Designing a helical minibinder against an ArsR family transcriptional regulator

An arginine stands on a strand at one edge of this site, a positive charge beside a run of greasy side chains. It asks a binder for two things at once: an acid to pair with the charge, and small or oily residues to cover the neighbors. The target is an ArsR family transcriptional regulator from Rudaea sp., a family of DNA-binding proteins, and the sequence used may be one domain of it. The binder is a minibinder of 90 residues.

Target sequence: MPYRRGRILALLKVSNENGMSGPLLRTTLQGFGYKCDADTFAIDIDWLSRHGLLRSRDVGGIEMTTLTQRGRDVVTGNLEIPGVKLIED
Starting binder sequence: SSEKAIEIIKKEIKTSKEGSEEMEELIKELKEFDKFAEEIAKKGKEEFEKEFKKRVKKILKKYKKYPKAAKIFGAFAAHVAALILEKIDN

Folding the sequences together gives this model.
């Protein structure tokens, strides 16, 4: 879902260099009303990673995600990629 | 610290329109937990892991009747653990 992917990137932008853990990202998306079971979340993270918009790493069994420069350019409107839609909040 | 993660959680709570007393208490708990975690991180990895698990168990018991608050706290605790352990190991 393009709006869910856009929300992920927006959340990572607000988190800055710290990034967000997968569990916190997923819980936060659900709190904003997105349908986001574990498989749906993993598909979005993989899609965003394959398109170079975020990086994912494992820290003690916990997924950590951070925004790439390319992902930041998408969130700021400097780059447009089909499959990502931004929500003004 | 995890101040930005807490701000994101506050925004989520406002957007979901679940402004209950339990959720406002949760925000206070997250702030206190974040401070606690930073303090025990200074004591080294072994002491951090021991004290962190102990505090997480205590807080989850407190929110036993509030599954949404417990879920948010659990996700936040995982986030804090990952950030601190990464720092210790690097």
């Amino acid at each position: 879902m393009p709006y869910r992917r856009g929300r992920i990137l927006a959340l990572l932008k607000v988190s800055n260099e710290n990034g967000m853990s997968g569990p916190l990202l997923r819980t936060t998306l659900q709190g904003f009303g997105y349908k986001c079971d574990a498989d749906t979340f993993a598909i979005d993270i993989d899609w965003l990673s394959r398109h170079g918009l975020l990086r994912s790493r494992d820290v003690g069994g916990i997924e950590m995600t951070t925004l790439t420069q390319r992902g930041r350019d998408v969130v700021t409107g400097n780059l447009e990629i089909p499959g990502v839609k931004l929500i003004e909040d | 610290s995890s101040e930005k993660a807490i701000e994101i959680i506050k925004k989520e709570i406002k957007t979901s329109k679940e402004g209950s007393e339990e959720m406002e208490e949760l925000i206070k708990e997250l702030k206190e937990f974040d401070k606690f975690a930073e303090e025990i991180a200074k004591k080294g990895k072994e002491e951090f892991e021991k004290e962190f698990k102990k505090r997480v168990k205590k807080i989850l018991k407190k929110y036993k009747k509030y599954p949404k608050a417990a879920k948010i706290f659990g996700a936040f605790a995982a986030h804090v653990a990952a950030l601190i352990l990464e720092k210790i190991d690097n």

No binding experiment stands behind these notes: the structures, and the gains and losses alike, are computed by a structure prediction model.

The arginine is the target's R57. In the starting model, E86 on the binder's helix 4 forms a salt bridge with it and also rests against V59. Further along helix 4, A82 sits among V59, I62 and M64 of the target, and L83 reaches N18 and M64. H79 lies against M20, S21 and L24 and hydrogen-bonds to the backbone of S21. A75 fits against P23, L24 and T27, while K71 hydrogen-bonds to Q30. Helix 1 of the binder supplies the other half: I8 meets V14 and M20, I9 meets L24, E12 lies over T28 and G31, and T15 touches F32. The site is thus mostly hydrophobic, with a few polar anchor points. Each design below changes the template, meaning the best design so far.

The first mutation is A5K, near the start of helix 1. Predicted affinity decreases. A5 makes only a slight contact with the target's L24, whereas K5 hydrogen-bonds to S15 and to the backbone of S15 and G19, and lies against M20 and L24. Nearby, I8 trades M20 for S15. The added contacts do not explain the loss, a reminder that more contacts need not mean a better design. The starting design remains the template.

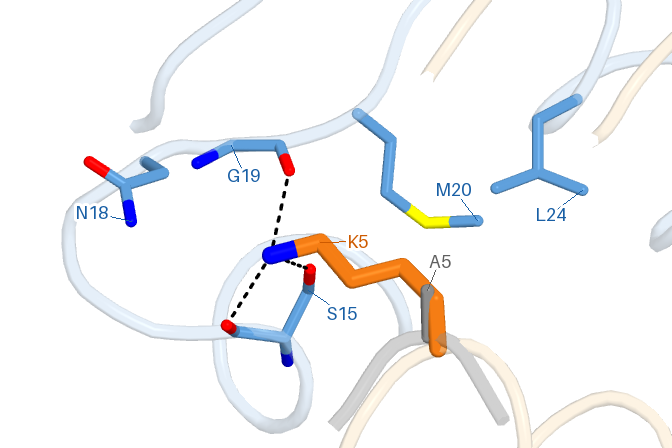
Close-up of A5K, with the old side chain in gray, the new one in orange and target residues S15, N18, G19, M20 and L24 in blue. Throughout, dashed lines are the polar contacts of just the one model drawn; the description keeps to bonds found in a majority of the models.

The next design carries two mutations, L60K on helix 3 and A78K on helix 4. Together they are predicted to improve binding, and both enter the template. Residue 60 has no lasting contact with the target before or after. At 78, alanine only grazes P23 and I62, while lysine lies against both, perhaps because its long carbon chain covers more surface. The pair was modelled together, so neither mutation can claim the gain.

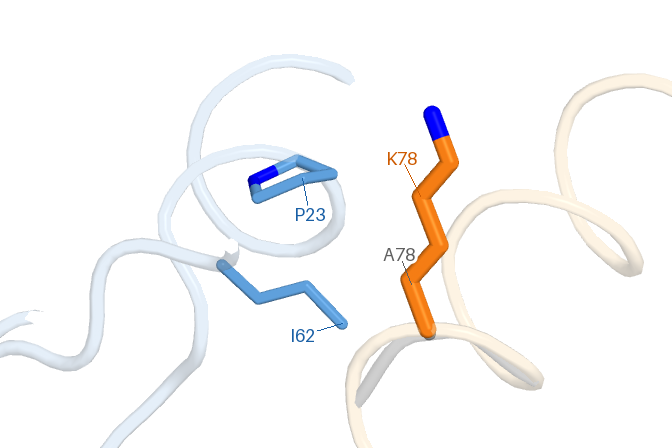
Close-up of A78K, with target residues P23 and I62.

I9V, on helix 1, shortens a side chain that faces the target's L24. Predicted affinity is essentially unchanged, and the template stays as it is. The contact with L24 thins to a light touch, while neighboring I8 picks up T28. Valine is smaller than isoleucine but still hydrophobic, which may be why the change is tolerated.

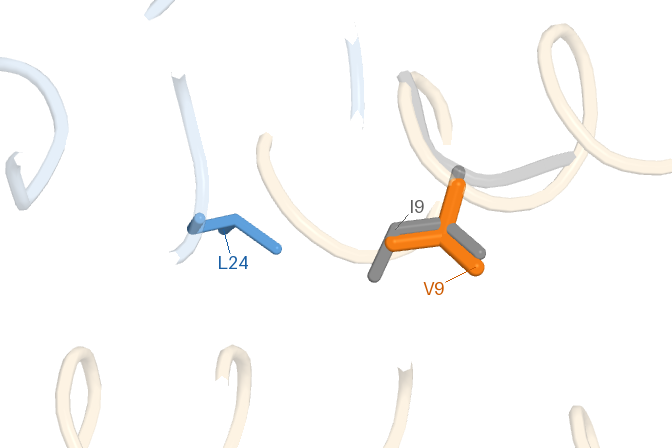
Close-up of I9V, with target residue L24.

F76V replaces an aromatic residue on helix 4. The modelled interface deteriorates, so F76 is kept. Either side chain makes only marginal contact with the target's L24, but T15, over on helix 1, loses its contact with F32. Valine is much smaller than phenylalanine, and the lost bulk may matter more than the direct contact suggests.

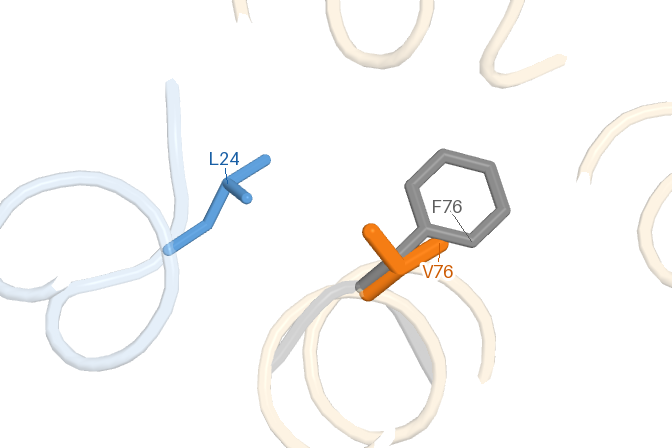
Close-up of F76V, with target residue L24.

F76H tries a different side chain at the same position. It is predicted to bind far worse, and the template again stands. The model no longer places this binder on the target with any confidence, so its contacts cannot be read. Histidine is smaller and more polar than phenylalanine; with F76V also worse, the likely inference is that this position needs a large, greasy side chain.

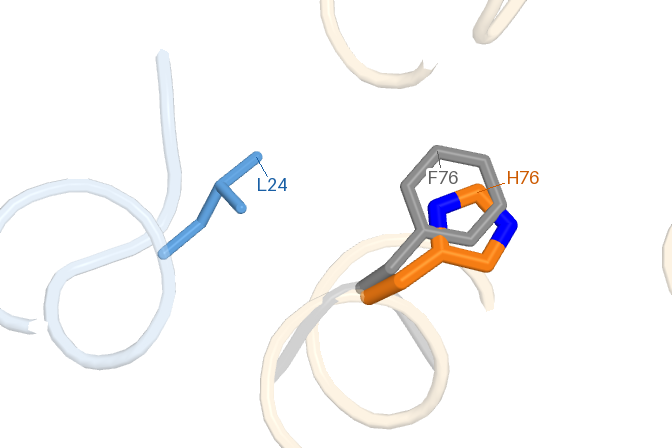
Close-up of F76H, with target residue L24.

S1K puts a positive charge in the loop at the binder's start. Predicted affinity is lower, and S1 is retained. The serine has a faint contact with the target's N16, the lysine an equally faint one with N18. So small a difference does not explain the result.

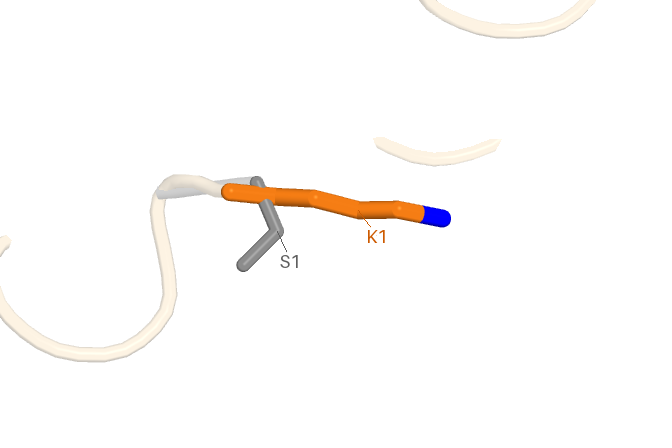
Close-up of S1K, where no target residue is close enough to be drawn.

S1N and I9S are made together, one in that loop and one on helix 1. The pair is predicted to impair binding severely, and neither is kept. N1 loses the faint contact with the target, and S9 only skims L24, where I9 sits firmly. Elsewhere I8 lets go of S15, A75 of L24, and L83 of M64, although I8 gains T28, E12 gains T27, and H79 adds a hydrogen bond to S21. Putting polar serine against a leucine is a plausible cause, since valine at 9 is tolerated, but the paired change leaves this unproven.

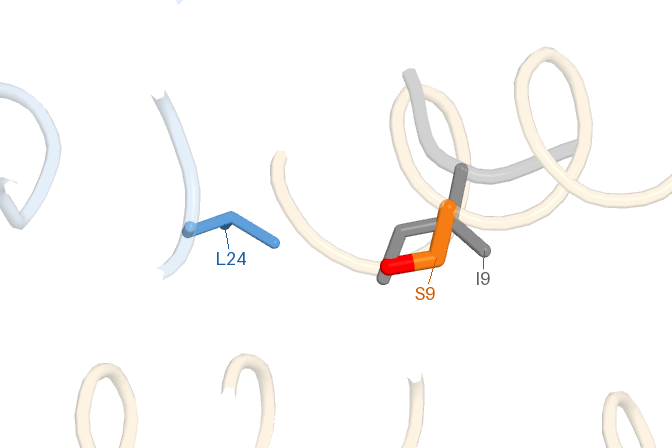
Close-up of I9S, with target residue L24.

K78E returns to helix 4 and reverses the charge of the lysine now in the template. The modelled interface deteriorates, and K78 stays. Glutamate's contacts with the target's P23 and I62 are much thinner than lysine's, and A75 loses P23 as well, though K71 gains T27. Glutamate is shorter and negatively charged, so it may simply cover less of this hydrophobic patch.

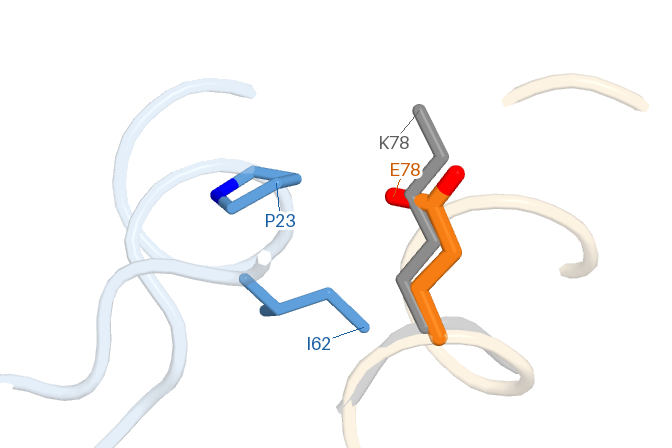
Close-up of K78E, with target residues P23 and I62.

L85F enlarges a residue near the end of helix 4. There is no real change in predicted affinity, and the template keeps L85. Both side chains only brush the target's V59, and K78 loses its contact with I62. The ring seems to find little extra surface to cover.

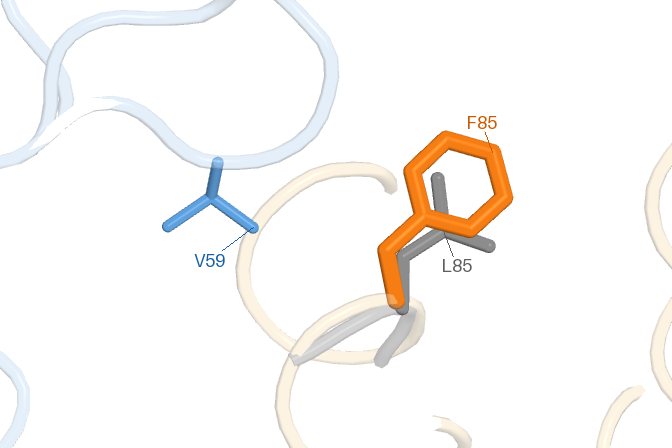
Close-up of L85F, with target residue V59.

L85W goes larger still. The modelled interface neither improves nor deteriorates to speak of, and L85 is kept once more. Tryptophan also meets V59 only lightly, while I8 loses S15. Taken with L85F, this suggests that position 85 lies at the margin, where added aromatic bulk is accepted but not rewarded.

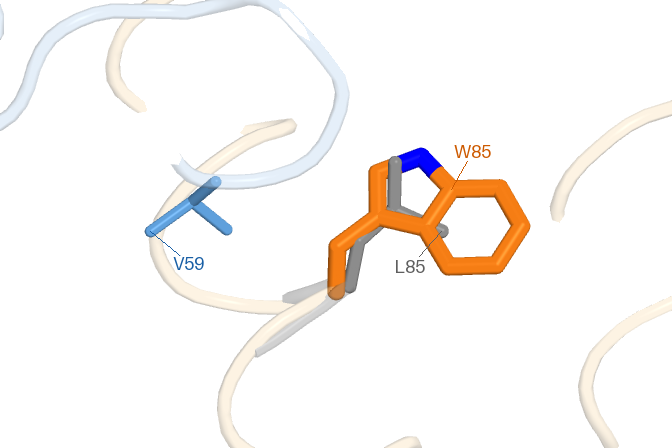
Close-up of L85W, with target residue V59.

A82S adds a single hydroxyl group on helix 4. It is predicted to bind far worse, and A82 remains. In the template this alanine nestles among the target's V59, I62 and M64; with serine, the model loses confidence in where the binder sits. A likely reason is that a polar group is poorly suited to so greasy a pocket.

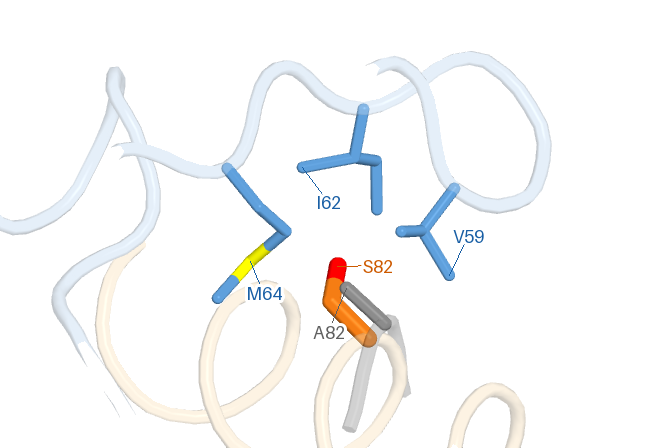
Close-up of A82S, with target residues V59, I62 and M64.

A81L changes the residue next door. Predicted affinity increases, and L81 joins the template. The alanine only skims the target's I62, whereas leucine lies firmly against it, taking over from K78, which gives up I62 but keeps P23. Here a larger hydrophobic side chain probably gains by covering another one.

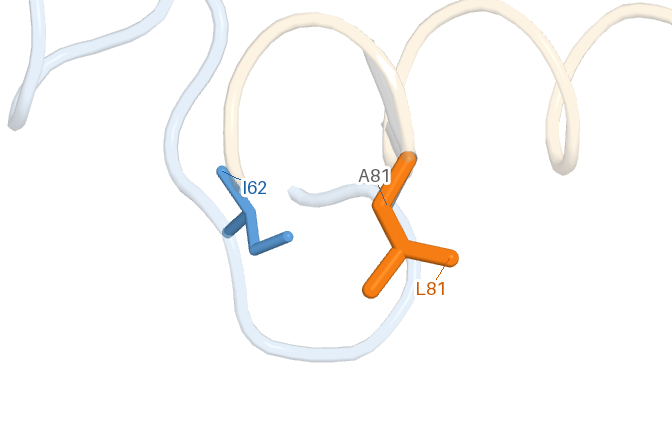
Close-up of A81L, with target residue I62.

E12V swaps an acid for a small hydrophobic residue in the middle of helix 1. It is predicted to bind better, and V12 is carried forward. Both side chains touch the same target residues, T28, G31 and F32, and I8 gains T28. Because the contacts at 12 hardly differ, the inference rests on character: an uncharged, greasy side chain probably suits F32 better than a charged one.

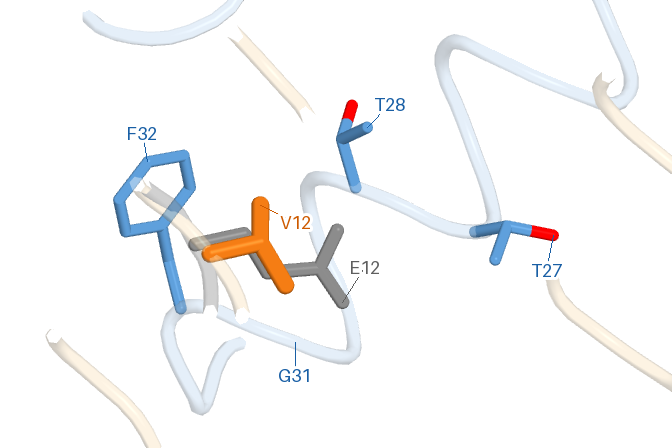
Close-up of E12V, with target residues T27, T28, G31 and F32.

T15K sits one turn further along helix 1. Predicted affinity holds steady, and T15 stays in the template. Threonine and lysine both lie against the target's F32, but lysine also comes near R7, another positive charge. That repulsion may offset whatever the longer chain offers.

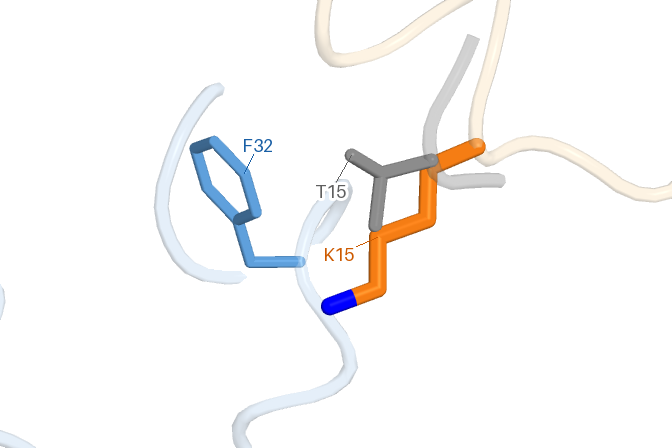
Close-up of T15K, with target residue F32.

K11E and R55E, on helices 1 and 3, each turn a positive charge negative. The pair leaves predicted affinity about where it was, and neither is adopted. At 11, lysine and glutamate both rest against the target's F32; residue 55 has no lasting contact in either form. With contacts this similar, a level result is unsurprising.

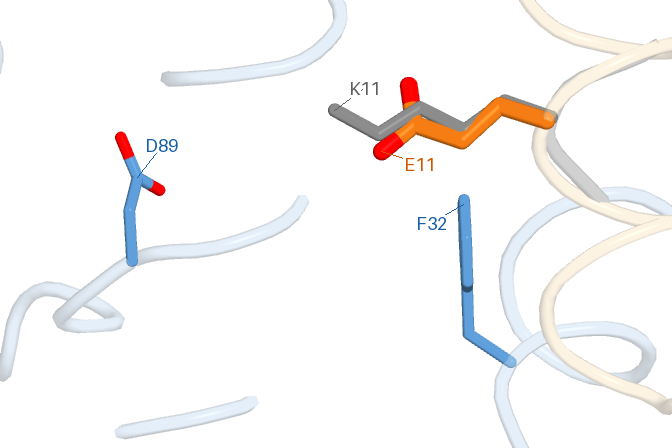
Close-up of K11E, with target residues F32 and D89.

L81I tests the shape of the side chain at a position already in the template. Binding is predicted to be much the same, and L81 is kept. Isoleucine's contact with the target's I62 is lighter than leucine's, yet the cost does not show. Both are hydrophobic and equal in size, which may be what counts here.

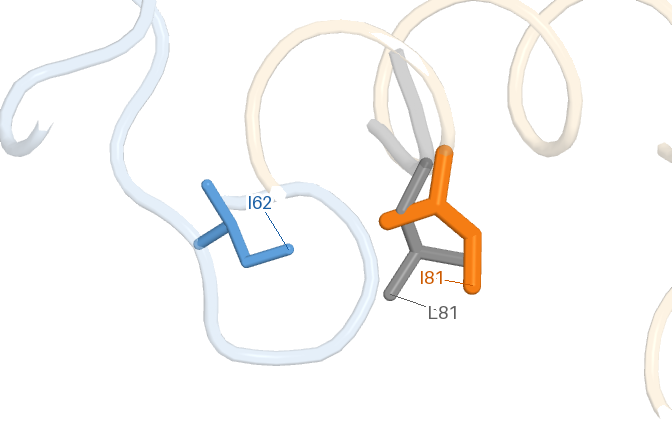
Close-up of L81I, with target residue I62.

R55E appears again, this time with K68F at the start of helix 4. Predicted affinity shows no clear shift, and the template is unchanged. E55 still has no lasting contact, while F68 gains one with the target's G31 where K68 had none. Glycine has no side chain to offer a ring, so the new contact may be worth little.

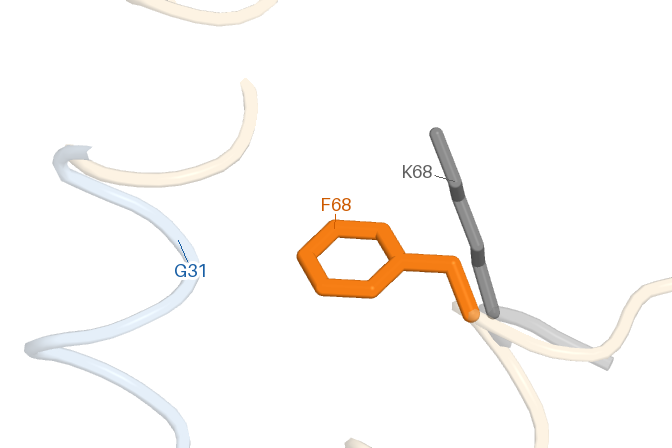
Close-up of K68F, with target residue G31.

I72P and L81F both fall on helix 4. Together they are predicted to impair binding drastically, and both are dropped. F81 still lies against the target's I62, P72 touches T27 as lightly as I72 did, and L85 even gains V59. The contacts therefore do not account for the loss. Proline is known to disrupt helices, which makes I72P the likelier culprit, but the pair does not settle it.

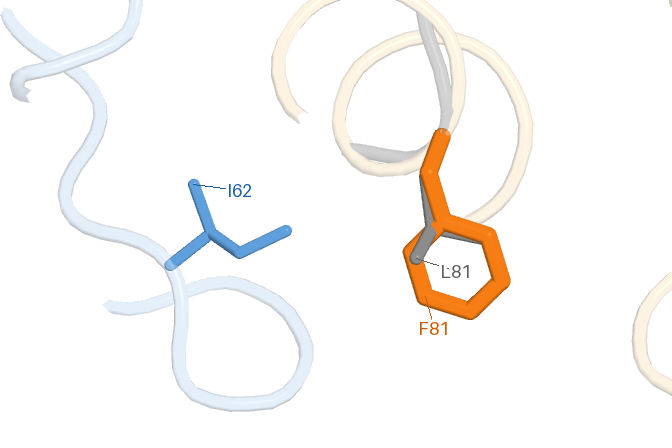
Close-up of L81F, with target residue I62.

The best design overall is therefore the template that came out of E12V: the starting binder with L60K, A78K, A81L and E12V. It is predicted to bind far better than the start, and its modelled interface is confident.

Final binder sequence: SSEKAIEIIKKVIKTSKEGSEEMEELIKELKEFDKFAEEIAKKGKEEFEKEFKKRVKKIKKKYKKYPKAAKIFGAFAKHVLALILEKIDN

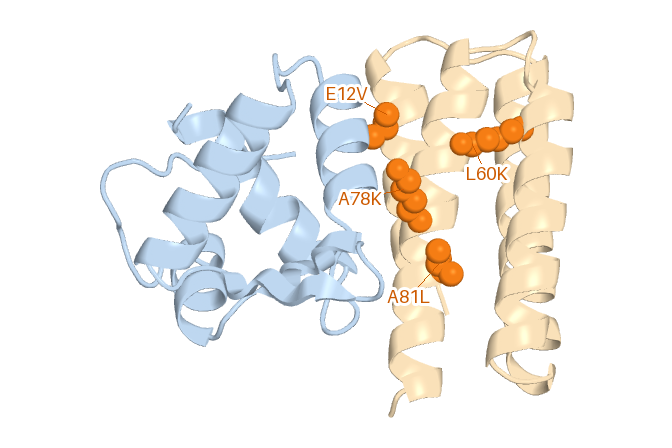
The whole final complex, with the target in pale blue, the binder in pale orange and the side chains that differ from the start as orange spheres.

What does this target want from a binder? The predictions favor two helices that present mainly hydrophobic side chains, with polar groups only where they have a partner. On helix 1, I8 and I9 cover V14, M20, L24 and T28; position 9 accepts valine, while serine there is suspect, though it was only modelled beside S1N. Position 12 favors valine over glutamate next to F32. Positions 11 and 15, which also meet F32, look more permissive.

On helix 4, position 82 calls for alanine, small and nonpolar, among V59, I62 and M64. Position 81 favors leucine over alanine against I62, with isoleucine about as good. Position 78 favors lysine over glutamate beside P23; its advantage over alanine is less certain, because A78K came with L60K. Position 76 needs phenylalanine, even though it hardly meets the target. E86 with R57, H79 with S21 and K71 with Q30 supply the polar anchors; none was varied, so their worth is inferred from contacts alone.

The predictions advise against polar side chains in the greasy pocket, lysine at positions 1 and 5, and, more tentatively, proline within helix 4. They also advise against judging a mutation by its contacts alone: A5K gains several and is still predicted to bind worse.